Editing an antibody Fv against a MoaD/ThiS family protein

A tryptophan on a strand was the most distinctive residue of the site on our target, a MoaD/ThiS family protein. Along with a leucine and a phenylalanine, it offered a hydrophobic surface, while nearby loops supplied charged side chains.

Target sequence: MKLVRMKPGHGDQLLAEGDPEVAEEEQALIDAFRRQLDRGMWAAVPTLDAGRHEAVLVRDFAEVPRDAERVIFFPPAAGG

Starting Fv: VH: QVQLQESGPGLVKPSETLSLTCTVSGFSVSDSILHWVRQAPGKGLEWLGVIEYRGLTYYNTPFTSRLTISVDTSKNQFSLKLSSVTAADTAVYYCARNTYDGISHWGQGTLVTVSS VL: EIVLTQSPDFQSVTPKEKVTITCRASQSVRDYLHWYQQKPDQSPKLLIKHASTLVSGIPSRFSGSGSGTDFTLTINSLEAEDAATYYCQQDYRSPLTFGQGTKLEIK

All structures and effects here were computed from predictions of the interface, and none was measured. Antibody residues carry HC or LC, for heavy or light chain, and are numbered sequentially along each chain. Residues without a prefix belong to the target.

At the start, CDR-H2 lay against Met6, Phe74 and the stretch from Arg52 to Leu57. CDR-H3 met Trp42 and Pro76, while CDR-L3 formed salt bridges with Arg59 and Glu63. Each trial was compared with the current lead, the best design up to that point.

Trial 1, HC Arg54Leu in CDR-H2, left predicted stability about the same. Leucine gave up a salt bridge with Asp12, stayed against Met6 and reached Phe74. The added hydrophobic contact may have offset the lost charge pair. The edit was not kept.

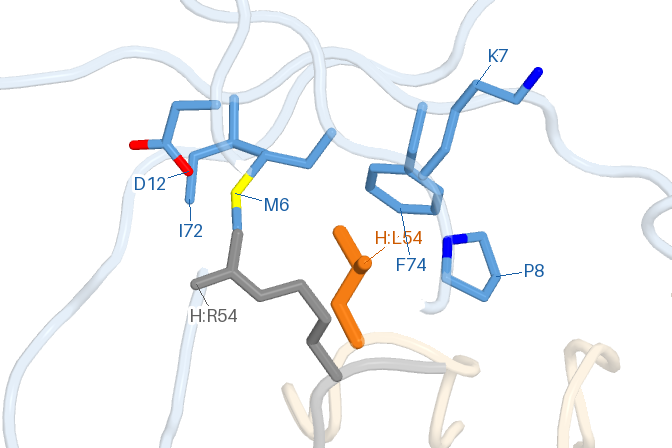
HC Arg54Leu near Met6, Asp12 and Phe74, with the old side chain gray, the new one orange and target residues blue. Only one of the repeated predictions is pictured each time, with dashes for its possible hydrogen bonds; the text goes by what most predictions agree on, which may be fewer bonds.

In trial 2, HC Arg54Glu was predicted to destabilize the complex. No reliable pose emerged to show what replaced the arginine's contacts. Since neutral leucine was tolerated, repulsion from Asp12 seemed a likelier cause than loss of the salt bridge alone.

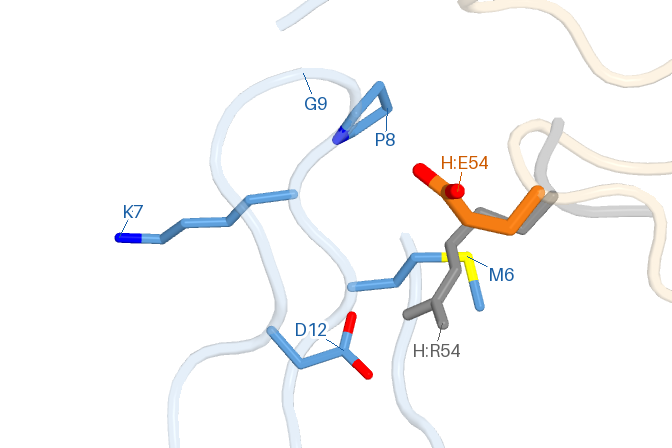
HC Arg54Glu with Met6, Lys7 and Asp12.

Trial 3 introduced HC Glu52Asp in the same loop, and predicted stability fell. Glutamate had rested against Met6 and Phe74, but the variant could not be placed with confidence. Aspartate keeps the charge on a shorter chain, so it may have offered these nonpolar neighbors too little hydrocarbon.

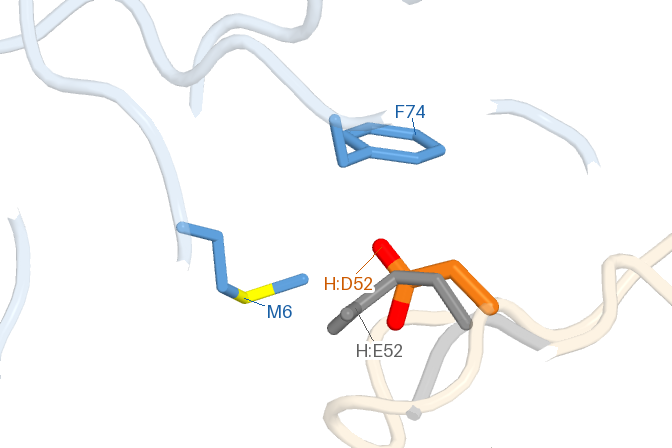
HC Glu52Asp beside Met6 and Phe74.

Trial 4, HC Thr99Gln in CDR-H3, was predicted to destabilize the complex severely. Threonine had only grazed Pro76 and Ala77, and the variant's pose was uncertain, so the contacts did not explain the loss. Perhaps the small, branched residue supported the loop's shape.

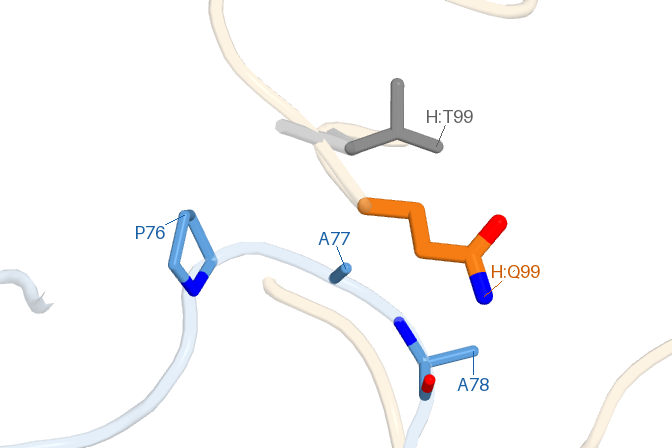
HC Thr99Gln laid onto the earlier design's pose, near Pro76, Ala77 and Ala78.

Trial 5 combined HC Tyr100Trp + LC Ser94Thr + LC Leu96Phe and was predicted to stabilize the complex. In CDR-H3, tryptophan kept the tyrosine's contacts with Gly40, Pro76 and Ala77 and added Pro75. In CDR-L3, threonine lay against Leu57, where serine had hydrogen-bonded to the backbone. LC Phe96 engaged Trp42 and Leu57, whereas the leucine had merely brushed the latter. LC Arg93 lost its packing against Glu63 but kept the salt bridge. Fuller coverage of nonpolar surface probably helped, though no edit could be credited alone. This design became the current lead.

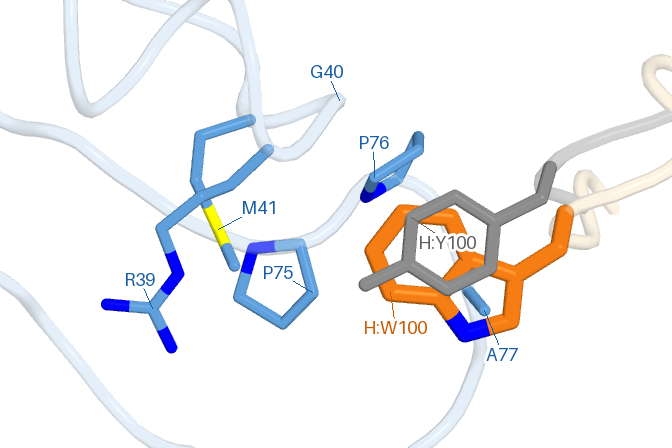
HC Tyr100Trp with Gly40, Pro75, Pro76 and Ala77.

With HC Glu52Ile, trial 6 brought a predicted gain in stability. Both side chains touched Phe74, and HC Tyr58 actually lost contact with Ala44, Ala55 and Leu57. The benefit probably lay in chemistry: burying a carboxylate means stripping away its water, a cost that isoleucine avoids. The edit was carried forward.

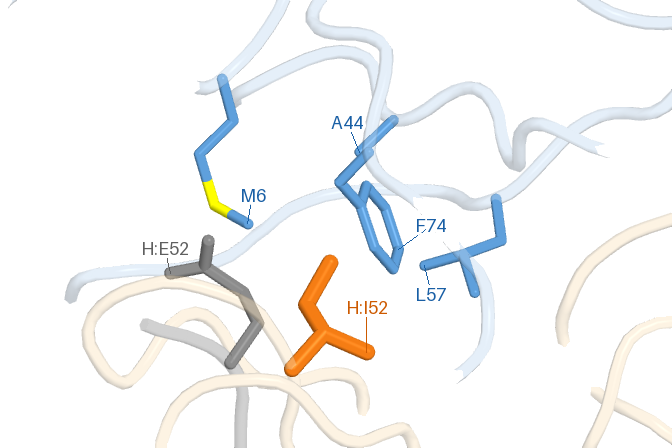
HC Glu52Ile among Met6, Ala44, Leu57 and Phe74.

Trial 7, HC Tyr53Trp + HC Leu56Asn + LC Arg93Leu, was predicted to destabilize the complex. Tryptophan added Pro8 to the tyrosine's contacts with Met6 and Phe74. However, asparagine only skimmed His53, where leucine had rested on His53 and Ala55, and the LC edit traded the Glu63 salt bridge for glancing contacts. Either loss might have mattered, and the larger ring could not be cleared of blame.

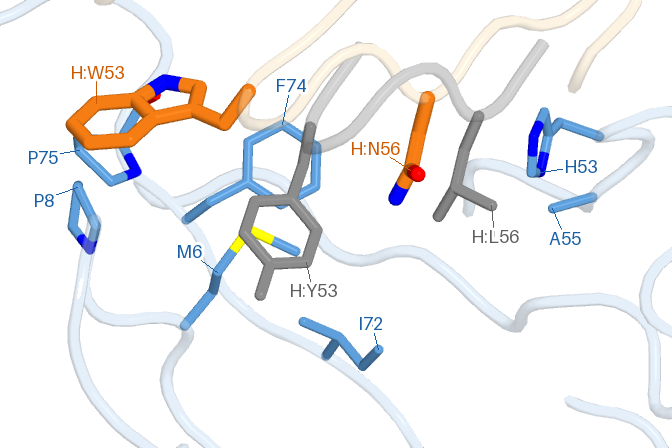
HC Tyr53Trp + HC Leu56Asn with Met6, Pro8, His53, Ala55 and Phe74.

In trial 8, HC Ile52Thr made the modelled complex less stable. Threonine still met Phe74, and contacts appeared elsewhere, including a hydrogen bond from HC Asn98 to the Pro76 backbone. Both residues are branched, but threonine is smaller and polar, which suggested that this position preferred hydrophobic bulk.

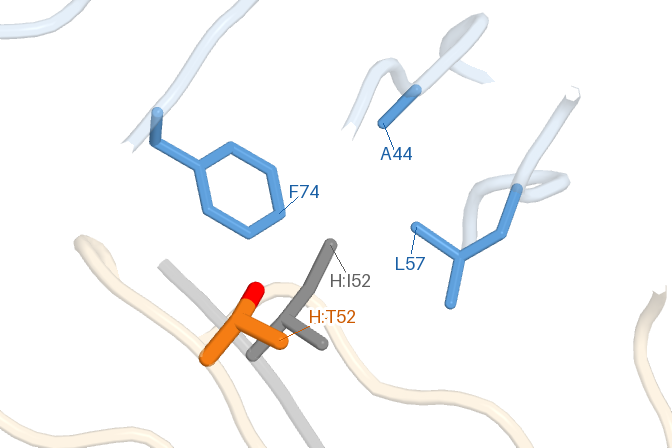
HC Ile52Thr near Ala44, Leu57 and Phe74.

Trial 9 applied HC Arg54Leu to the current lead, with no appreciable change in predicted stability. Here arginine only brushed Lys7 and His10, and leucine found no lasting partner, although LC Tyr92 gained a hydrogen bond to Asp60. Arginine stayed, but it appeared to contribute little.

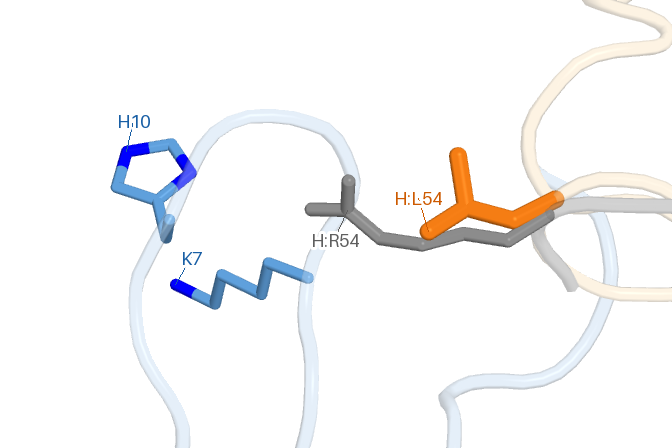
HC Arg54Leu with Lys7 and His10.

Trial 10, HC Tyr53Pro + HC Trp100Tyr + LC Phe96Leu, was predicted to be roughly neutral. Proline preserved the contacts with Met6 and Phe74. The restored HC Tyr100 kept Gly40 and Pro76, added Ala77 and Ala78, and formed a backbone hydrogen bond with Ala77, while HC Thr99 gained Ala77 and Gly79. Meanwhile, LC Leu96 lost Trp42 and scarcely reached Leu57. Gains and losses may have cancelled, and the current lead stood.

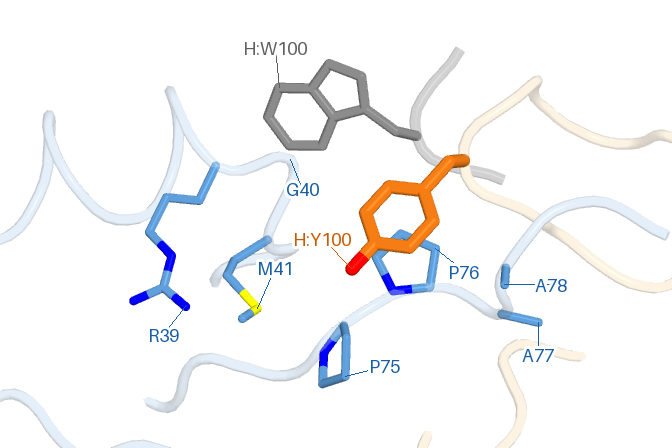
HC Trp100Tyr beside Gly40, Pro76, Ala77 and Ala78.

For trial 11, HC Tyr53Arg + LC Asp91Ser + LC Phe96Tyr, the prediction was destabilization. Arginine kept Met6 but exchanged Phe74 for Pro75. Serine retained the backbone hydrogen bond to Arg59 without the salt bridge, which HC Asp101 took up instead. LC Tyr96 held Trp42 but lost Leu57. Each edit gave something up, so the cause could not be isolated.

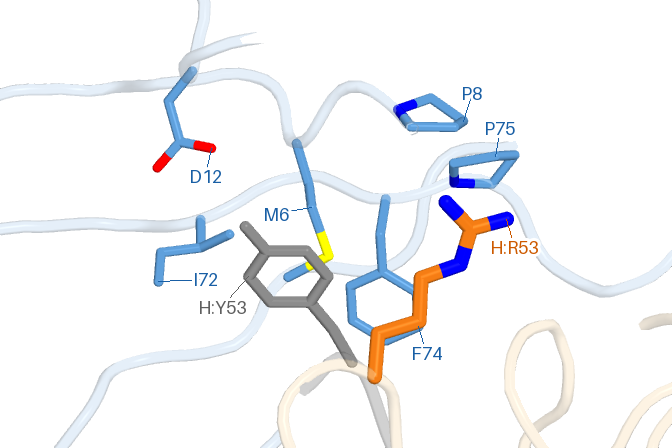
HC Tyr53Arg with Met6, Phe74 and Pro75.

Trial 12 made the single edit LC Asp91Trp, which was predicted to destabilize the complex. The ring lay against Trp42 and Arg59, the backbone hydrogen bond survived, and other contacts formed nearby, but the salt bridge to Arg59 was gone. Extra packing apparently could not replace that charge pair.

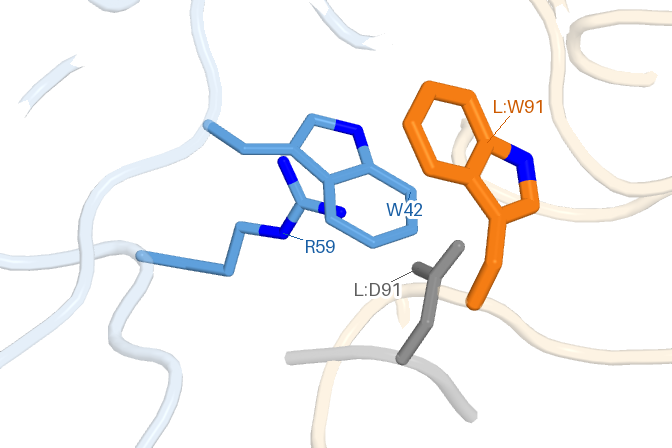
LC Asp91Trp beside Trp42 and Arg59.

HC Thr57Lys, in trial 13, lowered predicted stability. The threonine's backbone had hydrogen-bonded with those of His53 and Ala55, whereas the lysine's paired with Glu54. Threonine favors extended conformations and may have better supported this strand-like pairing. A side chain can matter even when the backbone makes the contacts.

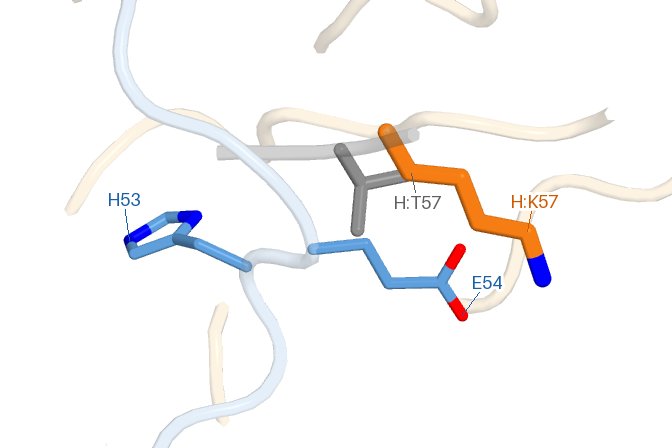
HC Thr57Lys with His53 and Glu54.

Trial 14, HC Thr57His + HC Trp100Tyr + LC Asp91Leu, was predicted to destabilize the complex greatly. The replaced residues had provided backbone pairing, packing against Gly40 and Pro76, and the Arg59 salt bridge. Disturbing these regions together may have been too much, but there was no trustworthy pose to confirm it.

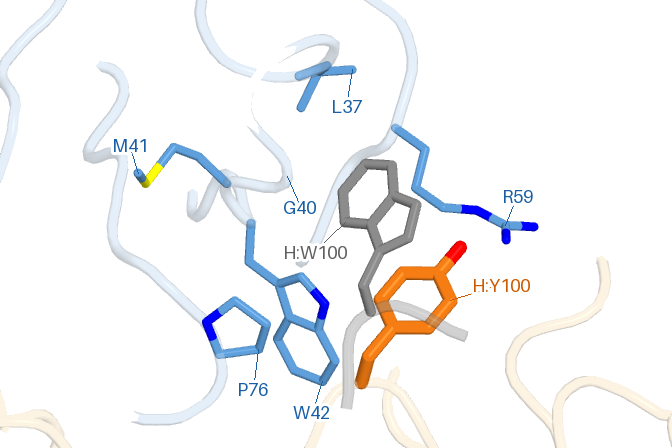
HC Trp100Tyr among Gly40, Trp42, Arg59 and Pro76.

In trial 15, HC Tyr53Pro alone was predicted to stabilize the complex, and it joined the current lead. Proline touched Met6 and Phe74 as tyrosine had, and HC Ile33 lost Pro76, so contacts did not explain the gain. Proline restricts the backbone and may have held CDR-H2 in a suitable shape. In hindsight, the paired reversions in trial 10 seemed to have erased this benefit, supporting a role for HC Trp100, LC Phe96 or both.

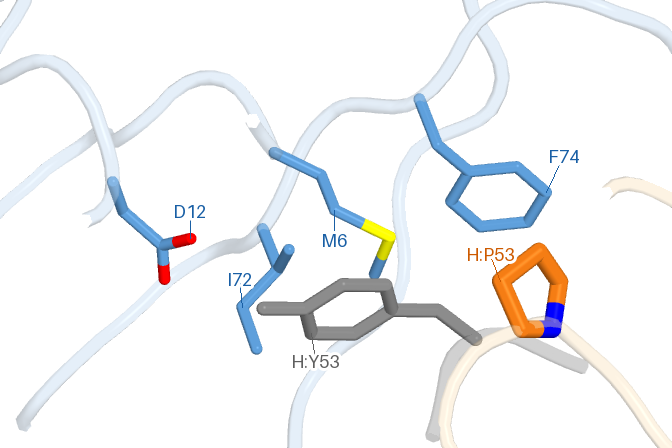
HC Tyr53Pro near Met6, Ile72 and Phe74.

Trial 16 placed HC Ser32Tyr in CDR-H1, and predicted stability hardly moved. Tyrosine rested on Pro76 and Ala77, where serine had just grazed Ala77. HC Thr99 gained a hydrogen bond to Trp42, while HC Leu56 and HC Thr57 shifted from Glu54 to His53. The rearrangement brought no evident net benefit, and the edit was dropped.

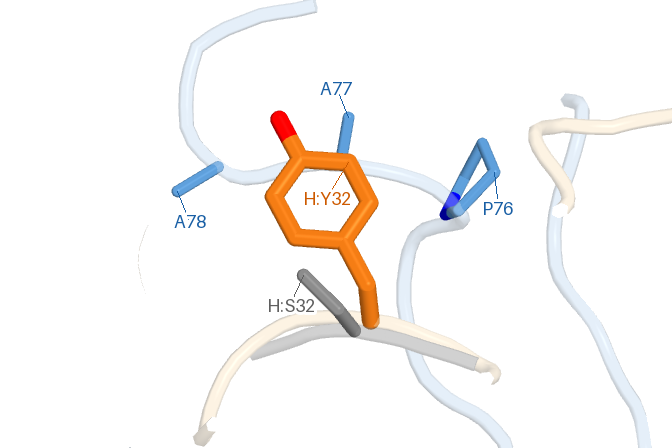
HC Ser32Tyr with Pro76, Ala77 and Ala78.

Trial 17, LC Tyr92Phe, left the modelled complex about as stable as before. Phenylalanine preserved the backbone hydrogen bond with Arg59 and the packing against Arg59, Asp60 and Glu63. The hydroxyl therefore seemed dispensable, though the current lead kept its tyrosine.

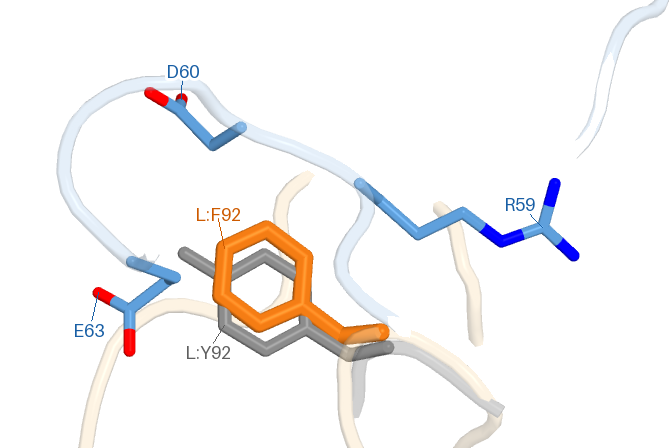
LC Tyr92Phe beside Arg59, Asp60 and Glu63.

The best design overall came from trial 15 and carried HC Glu52Ile + HC Tyr53Pro + HC Tyr100Trp + LC Ser94Thr + LC Leu96Phe. Its complex was predicted to be far more stable than the starting one, with a confidently modelled interface.

Final Fv: VH: QVQLQESGPGLVKPSETLSLTCTVSGFSVSDSILHWVRQAPGKGLEWLGVIIPRGLTYYNTPFTSRLTISVDTSKNQFSLKLSSVTAADTAVYYCARNTWDGISHWGQGTLVTVSS VL: EIVLTQSPDFQSVTPKEKVTITCRASQSVRDYLHWYQQKPDQSPKLLIKHASTLVSGIPSRFSGSGSGTDFTLTINSLEAEDAATYYCQQDYRTPFTFGQGTKLEIK

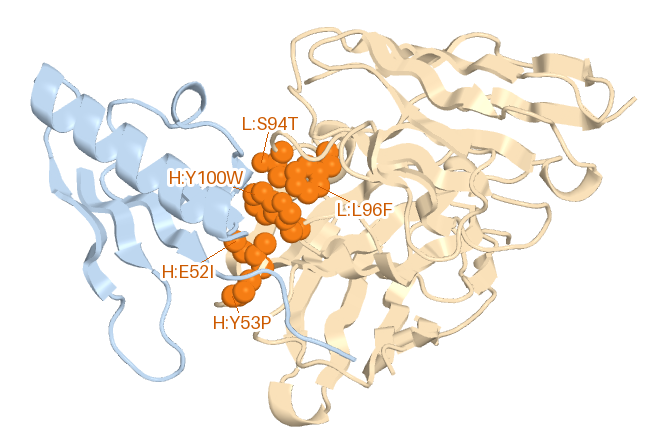
The whole final complex, with the target pale blue, the binder pale orange and side chains that differ from the start as orange spheres.

So what did this target want? The predictions favored hydrophobic cover for Trp42, Leu57 and Phe74. In the final model, HC Ile33 and HC Ile52 met Phe74, LC Thr94 and LC Phe96 met Leu57, and the large aromatics HC Trp100 and LC Phe96 both lay against Trp42. Around that core, the predictions favored a rigid HC Pro53 beside Met6, a branched HC Thr57 pairing with the target's backbone, a compact HC Thr99, and an acidic LC Asp91 facing Arg59. Support for nonpolar HC Leu56 and for LC Arg93 opposite Glu63 was less direct.

HC position 54 tolerated leucine, HC position 32 tyrosine, and LC position 92 phenylalanine. The changes the predictions argued against were an acid at HC position 54, an acidic or polar residue at HC position 52, longer side chains in place of HC Thr57 or HC Thr99, and trading the charge of LC Asp91 for bulk.